# Shaping a nanobody against a family 43 glycosyl hydrolase

The starting design is a nanobody that sits on a cluster of loops in its target, a glycosyl hydrolase family 43 protein from leotiomyceta. All structures and outcomes here come from a structural model, so they are plausible predictions that no experiment has checked.

Target sequence: MNASTGGATPWDTYSYAGQLTNEWSIDGSVLRFNNYGNWLMFSCFHGVQYQSICIQKLSDSYTSLTGSIYVISQPTLAFERNGTPVNEAPTALYFNGKTHVAYAASYCWTPNYCMGLLTWDGTTTPHLASAWSKNNGCVFSSANGNYGPASNGFFQSPDTKETWLVYHATSNSAGACDDSRYTMVQPVTANSNGGPSFGIPAPFSQSFKEPTR

Starting design: QVQLVESGGGSVQAGGSLRLSCAASGSIRRFYNVGWFRQAPGKEREGVAALYIRYRSTYYADSVKGRFTVSLDNAKNTVYLQMNSLKPEDTALYYCAASRGSLRDQLDPEKYDYWGQGTQVTVSA

The predicted pose of the binder on its target:
């Protein structure tokens, strides 16, 4: 995100060409639509009590923001309210023709820190919160000695046939939001509806085939 | 180099108020936690109040809850400690501190990386 600094703080990850927004924001990433343009997506407190997910329209050159800031998700469900209510660290996932947003839910100093998922309906203007359906629970959560799995990203295999999940977790069973968090990867599969299925964090002893090609 | 400078200390009678300021030489937003600590003569340094910047969460020692308020002014790059209903037992040297990393216990002085020089608060009976 911020390629020029390689910063160690959350606010460094969403600005690389200068400040893009005047409001407090962190965890910036890009959310793209074929017919609604490109949006900066970030963690925010825009008109809300608790850290939430916002988007704001990017210019086609990615050098400026236009229009209002819109909140598309707030931590209103039980699974997102452990310790303190949080939705943060949003990232886009484009999977089988659908647009999703994966995000981190709950307080990062708990083992309940987990991955939540929003799915765009495919038609409604995406800055409206009603355009998004939220999974009623974690889609990826503590298992196999990997606690608080979140702060995730995705990459595709070189042949573009596979999607892989990148996530951070800790072996501390109380959860941790410090340097004890390590990076893990595992493949994303399709469920019977064609949507993304993340399974559970694999144990350290499990091997995965390398990404294809 | 990070520098933290406290100001606003002084003498006040019991029941009075003071507001301490902590100014940072760089952007205060690059820290995960900013806290206020105090040390009275013959006692160990103790946490008073802290701000977890990422979540806008505040934390207070039980002895100061309801009387003290920590806040951040981003435009002035300054953290404040508003101290109301002061008691003689609040007399201490007050320090501002900041952490580069996220902290589990925001009031643990052992976990903070950068410290100011301190400002004296004296509360007379």

Residues are numbered sequentially along each chain, without an antibody numbering scheme. All three of the binder's recognition loops (CDRs) meet the target. In CDR1, R29 rests on target W24 and Y32 on target T9. In CDR2, Y52 lies against target Y107 and W109, R54 pairs with the acidic target residues D27 and E88, Y55 also reaches target E88, and R56 leans on target F45. In CDR3, S102, L103 and R104 gather around target W109.

## CDR1 and CDR2, around target W24 and E88

The first candidate is R29I+Y59W, and predicted binding is reduced. In CDR1, the long arginine lies against target W24, whereas the shorter isoleucine finds no lasting partner. In CDR2, W59 only grazes target Y107, as the tyrosine does.

The binder also shifts. Its R54, Y55 and R56 gain contacts with target W24, T84 and the V48 backbone, respectively, but its Y52 loses hold of target Y107 and W109. That trade may explain the drop, though either change could cause it.

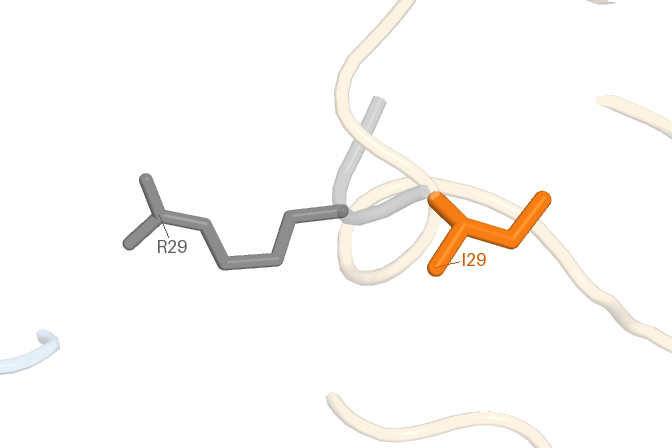
R29I is shown with the old binder laid onto the new pose, the old side chain gray and the new one orange; target residues, blue in other close-ups, are too distant to appear. In every panel, a dashed line is a polar contact in that particular model; the text follows the consensus of the predictions, so the two can differ.

With I53V+Y55P, both in CDR2, predicted binding falls sharply, and the binder can no longer be placed reliably. The original I53 only brushes target W24, but Y55 nestles among target Q51, V86, E88, Y107 and C108 and hydrogen-bonds to E88. Proline removes both ring and hydroxyl and constrains the backbone, making it the likelier cause.

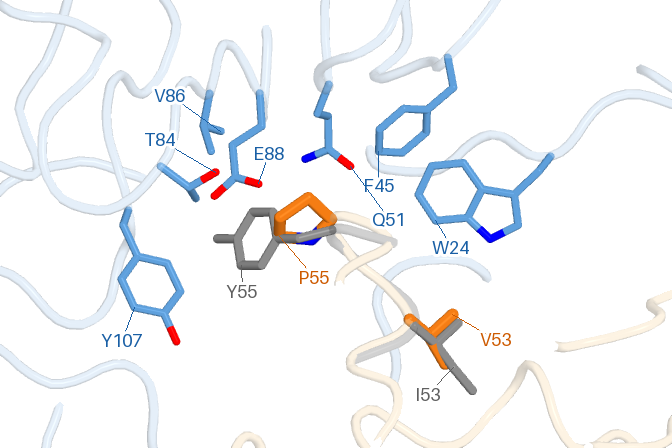
Y55P and I53V are laid onto the earlier pose, with target W24, F45, Q51, T84, V86, E88 and Y107.

R30Q, in CDR1, leaves predicted binding essentially unchanged. Neither arginine nor glutamine keeps a steady contact with the target, so the positive charge here seems dispensable. The change is not kept, and the starting design remains the best design so far.

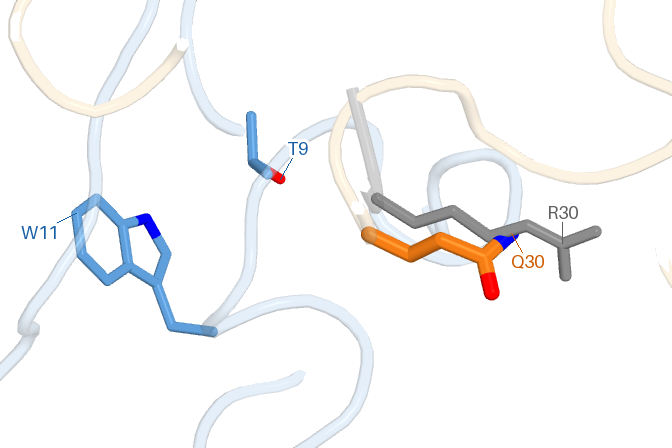
R30Q is shown with target T9 and W11.

## CDR3 beside target C177, with positions in the other loops

The candidate I53V+S102A greatly reduces predicted binding and yields no trustworthy pose. In CDR3, S102 sits against target C177 and hydrogen-bonds to its backbone and to target W109. Alanine is small enough to take its place but has no hydroxyl. Lost hydrogen bonding is a reasonable explanation, although the valine in CDR2 may contribute.

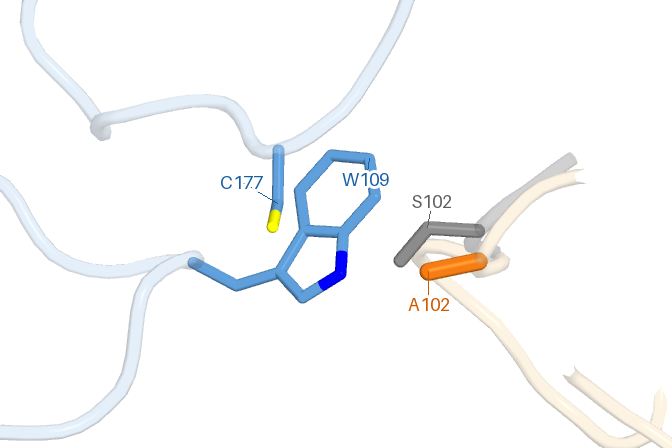
S102A is laid onto the earlier pose beside target W109 and C177.

For R30T+S102V, predicted binding is much reduced, with no dependable placement of the binder. R30 has no steady target contact and tolerates glutamine, so suspicion falls mainly on position 102. There, valine puts a branched, nonpolar group where serine bonds to target W109 and C177.

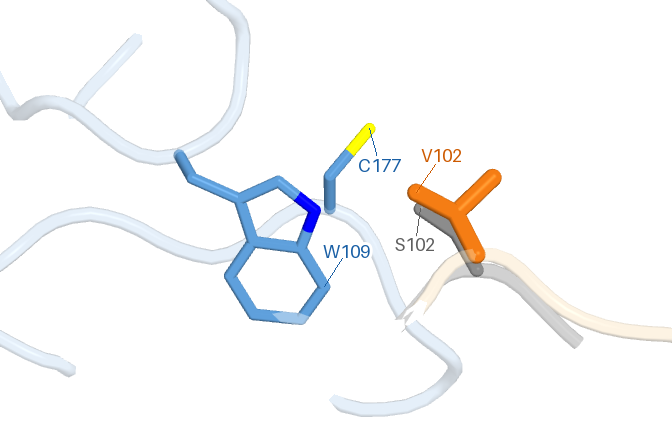
S102V is overlaid on the earlier pose, with target W109 and C177.

## CDR2 and its neighbours, from target E88 to W109

Y55A on its own reduces predicted binding steeply, and no clear pose emerges. A methyl group cannot span the surface that tyrosine covers around target V86, Y107 and C108, nor bond to target E88. This single change shows that the modelled interface depends on the Y55 side chain.

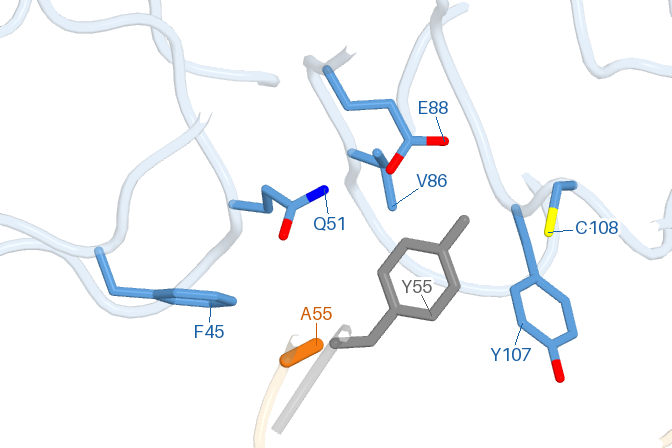
Y55A is laid onto the earlier pose among target F45, Q51, V86, E88, Y107 and C108.

Predicted binding stays about level with I53L. Leucine skims target W24 just as isoleucine does, so rearranging this hydrophobic side chain appears to add nothing at the interface. The best design so far keeps I53.

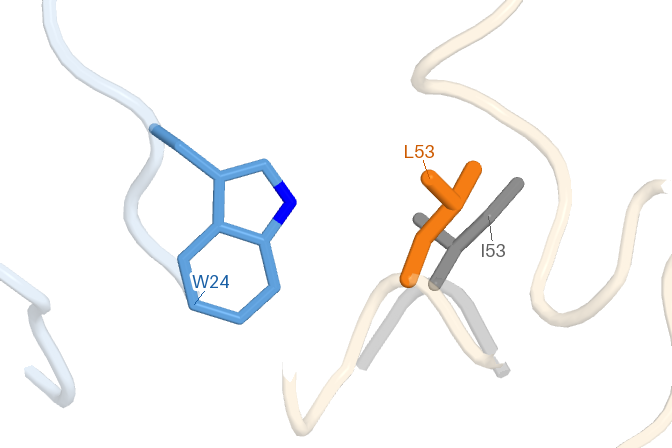
I53L is shown beside target W24.

Y55F brings a large reduction in predicted binding and leaves the pose unresolved. Phenylalanine retains the ring and lacks only the hydroxyl, the group suited to hydrogen bonding with the carboxylate of target E88. Proline and alanine lack it too, which suggests that this site needs a polar tip and that a ring alone is insufficient.

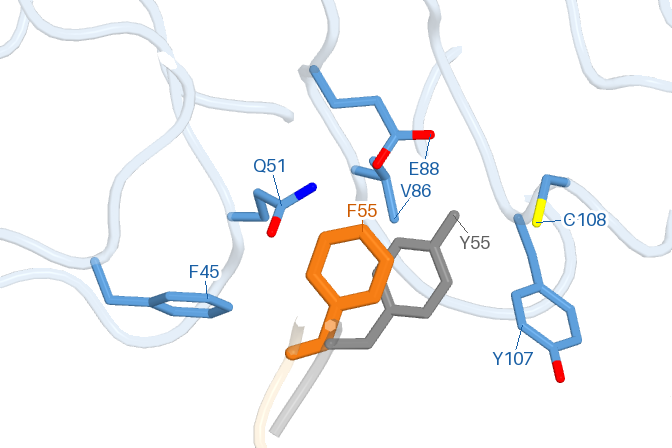
Y55F is overlaid on the earlier pose, with target F45, Q51, V86, E88, Y107 and C108.

Combining changes in CDR2 and CDR3 as R56Y+S102A strongly reduces predicted binding. No reliable pose remains to show whether tyrosine could replace the flexible arginine against target F45. Alanine again removes the hydroxyl next to target W109 and C177, but because S102A comes paired both times, its own share is uncertain.

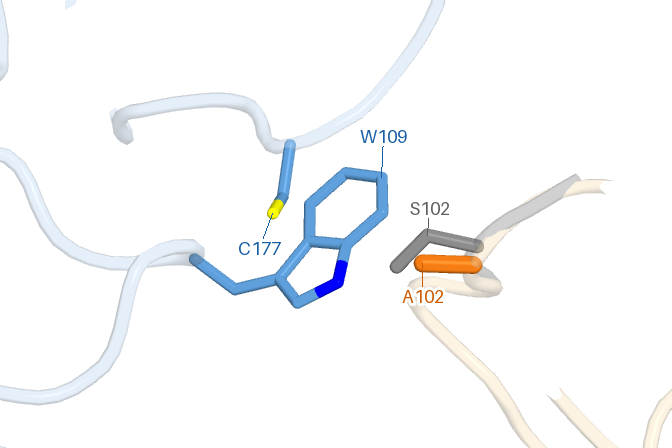
S102A from this candidate is laid onto the earlier pose, with target W109 and C177.

With Y52F, in CDR2, predicted binding is improved. Tyrosine lies against target Y107 and W109 and hydrogen-bonds to the latter, while phenylalanine keeps just the contact with Y107. These contacts do not explain the gain, though perhaps a less polar ring suits the aromatic surroundings. The same chemical change thus has opposite effects at binder positions 52 and 55, so a modelled hydrogen bond is not always worth preserving. Y52F is carried forward in the best design so far.

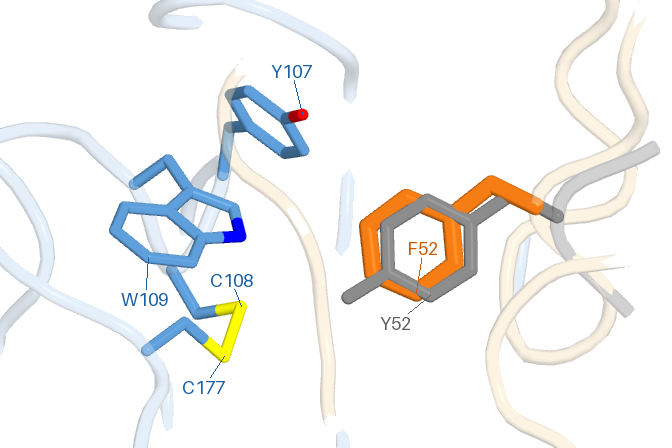
Y52F is shown with target Y107, C108, W109 and C177.

## CDR3 at target W109, and the interface arginines

Adding S102L reduces predicted binding by a wide margin, and the binder has no convincing placement. In the best design so far, S102 fits against target W109 and C177 and hydrogen-bonds to both. Leucine's side chain cannot make those bonds and probably crowds the site. Here position 102 is changed alone, which supports its suspected role in the earlier pairs.

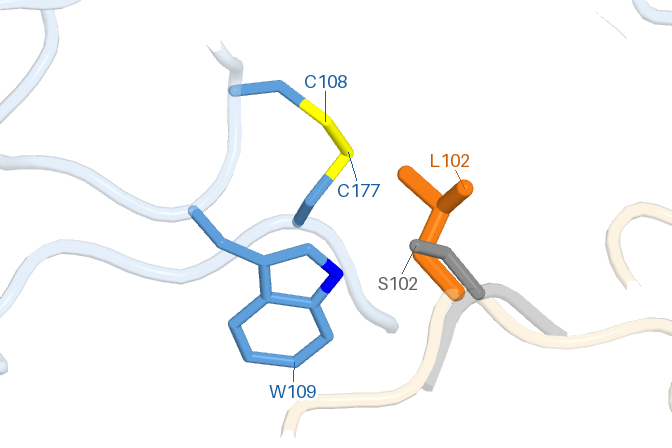
S102L is laid onto the earlier pose beside target C108, W109 and C177.

Under R54W+R104Y, predicted binding drops heavily and no credible pose is found. In CDR2, R54 rests on target I26 and forms salt bridges with target D27 and E88, which a neutral, bulky tryptophan cannot reproduce. In CDR3, R104 lies along target W109 and hydrogen-bonds to the backbone of target G175. Either replacement could account for the result.

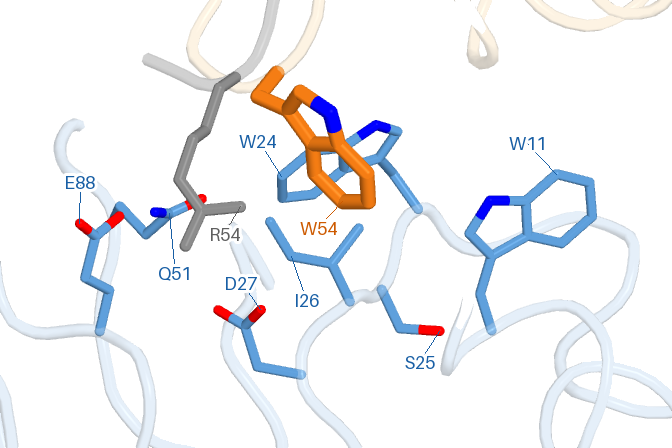
R54W is laid onto the earlier pose among target W11, W24, S25, I26, D27, Q51 and E88.

R29Y+S102P leaves predicted binding greatly reduced. In CDR1, tyrosine preserves the contact with target W24. In CDR3, proline loses serine's hydrogen bonds and makes only glancing contact with target W109, C177 and D178, and the binder moves. The contacts point toward proline, without excluding a cost from the tyrosine.

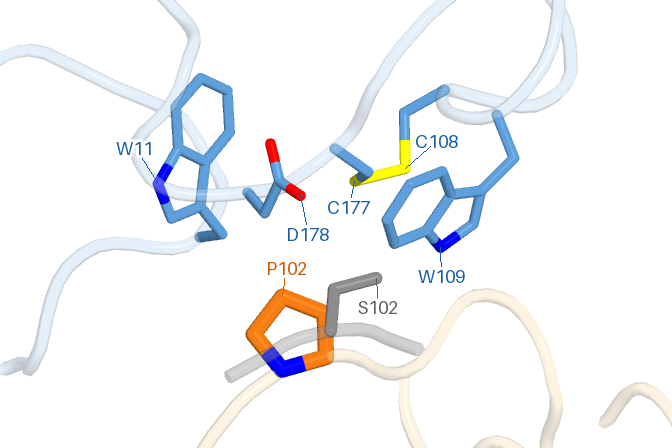
S102P is shown with target W11, C108, W109, C177 and D178.

Taken alone, R104Y sharply reduces predicted binding. Tyrosine still lies against target W109, but the hydrogen bond to the target G175 backbone disappears. The pose also changes, and binder R29 comes away from target W24. Arginine probably suits this spot because its long chain can cover the tryptophan while its tip donates a hydrogen bond. Since this change is so costly by itself, the earlier pair says little about R54W.

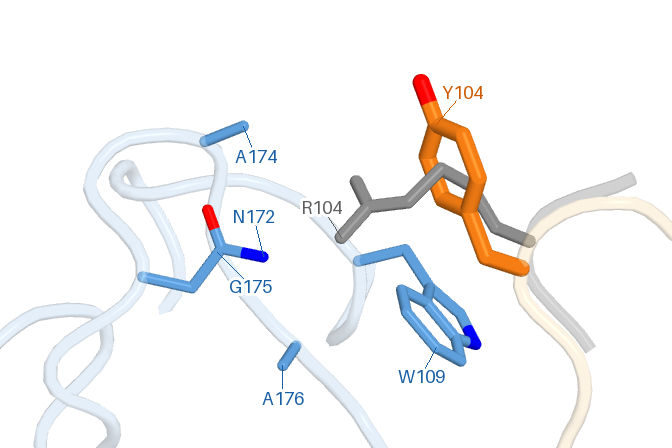
R104Y is shown with target W109, N172, A174, G175 and A176.

## The rim of the interface

The candidate Y59L+G101R improves predicted binding. In CDR2, leucine gives up tyrosine's faint contact with target Y107. In CDR3, neither glycine nor arginine at position 101 has a steady target partner. Direct contacts at these positions therefore do not explain the gain. Replacing glycine might stiffen the loop next to binder S102, but neither change is tested alone, and both are kept.

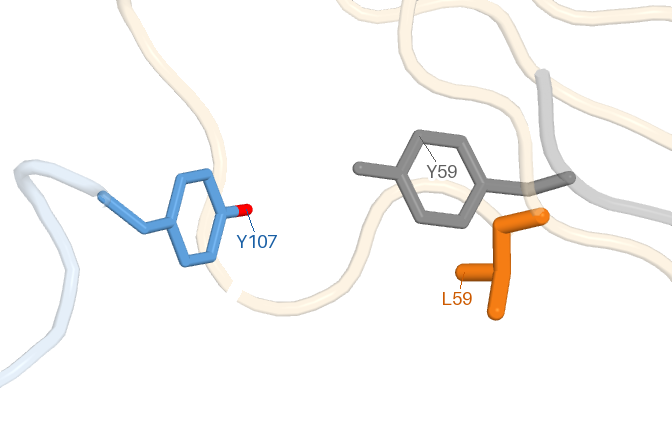
Y59L is shown with target Y107.

## The whole interface

The best design overall carries Y52F+Y59L+G101R. Its predicted binding is greatly improved over the start, and its interface is modelled with moderate confidence.

Final design: QVQLVESGGGSVQAGGSLRLSCAASGSIRRFYNVGWFRQAPGKEREGVAALFIRYRSTLYADSVKGRFTVSLDNAKNTVYLQMNSLKPEDTALYYCAASRRSLRDQLDPEKYDYWGQGTQVTVSA

In this complex, binder F52 lies against target Y107, C108 and W109, and binder R29 adds a hydrogen bond to the target S25 backbone. The binder's R54, Y55, S102 and R104 retain their original polar partners.

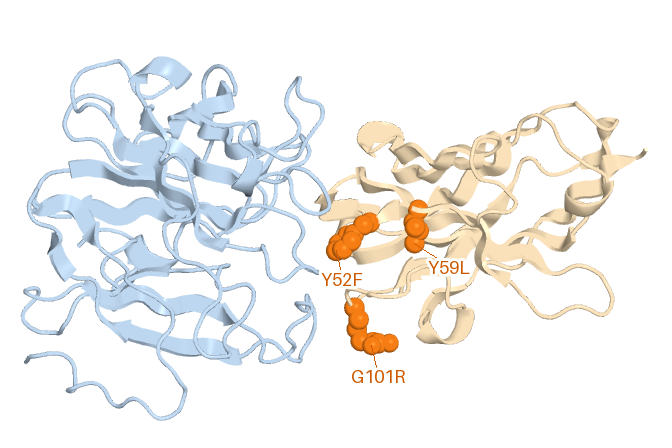
The whole final complex is shown with the target pale blue, the binder pale orange and the side chains that differ from the start as orange spheres.

The predictions favor a binder that covers target Y107 and W109 while placing polar groups precisely around them. The clearest preferences in the binder are tyrosine at 55, with its hydroxyl for target E88; a small, hydrogen-bonding serine at 102, for target W109 and C177; and arginine at 104, for target W109 and G175. Phenylalanine is preferred to tyrosine at 52, and L59 with R101 is favored as a pair.

The binder's arginines at 54, facing acidic target D27 and E88, and at 29 and 56, against target aromatic rings, also look worth keeping, though they are changed only in pairs. Binder positions 30 and 53 tolerate glutamine and leucine, respectively, without gain. The predictions argue against removing the hydroxyl at 55, putting a nonpolar or bulky residue at 102, or exchanging the arginine at 104 for tyrosine.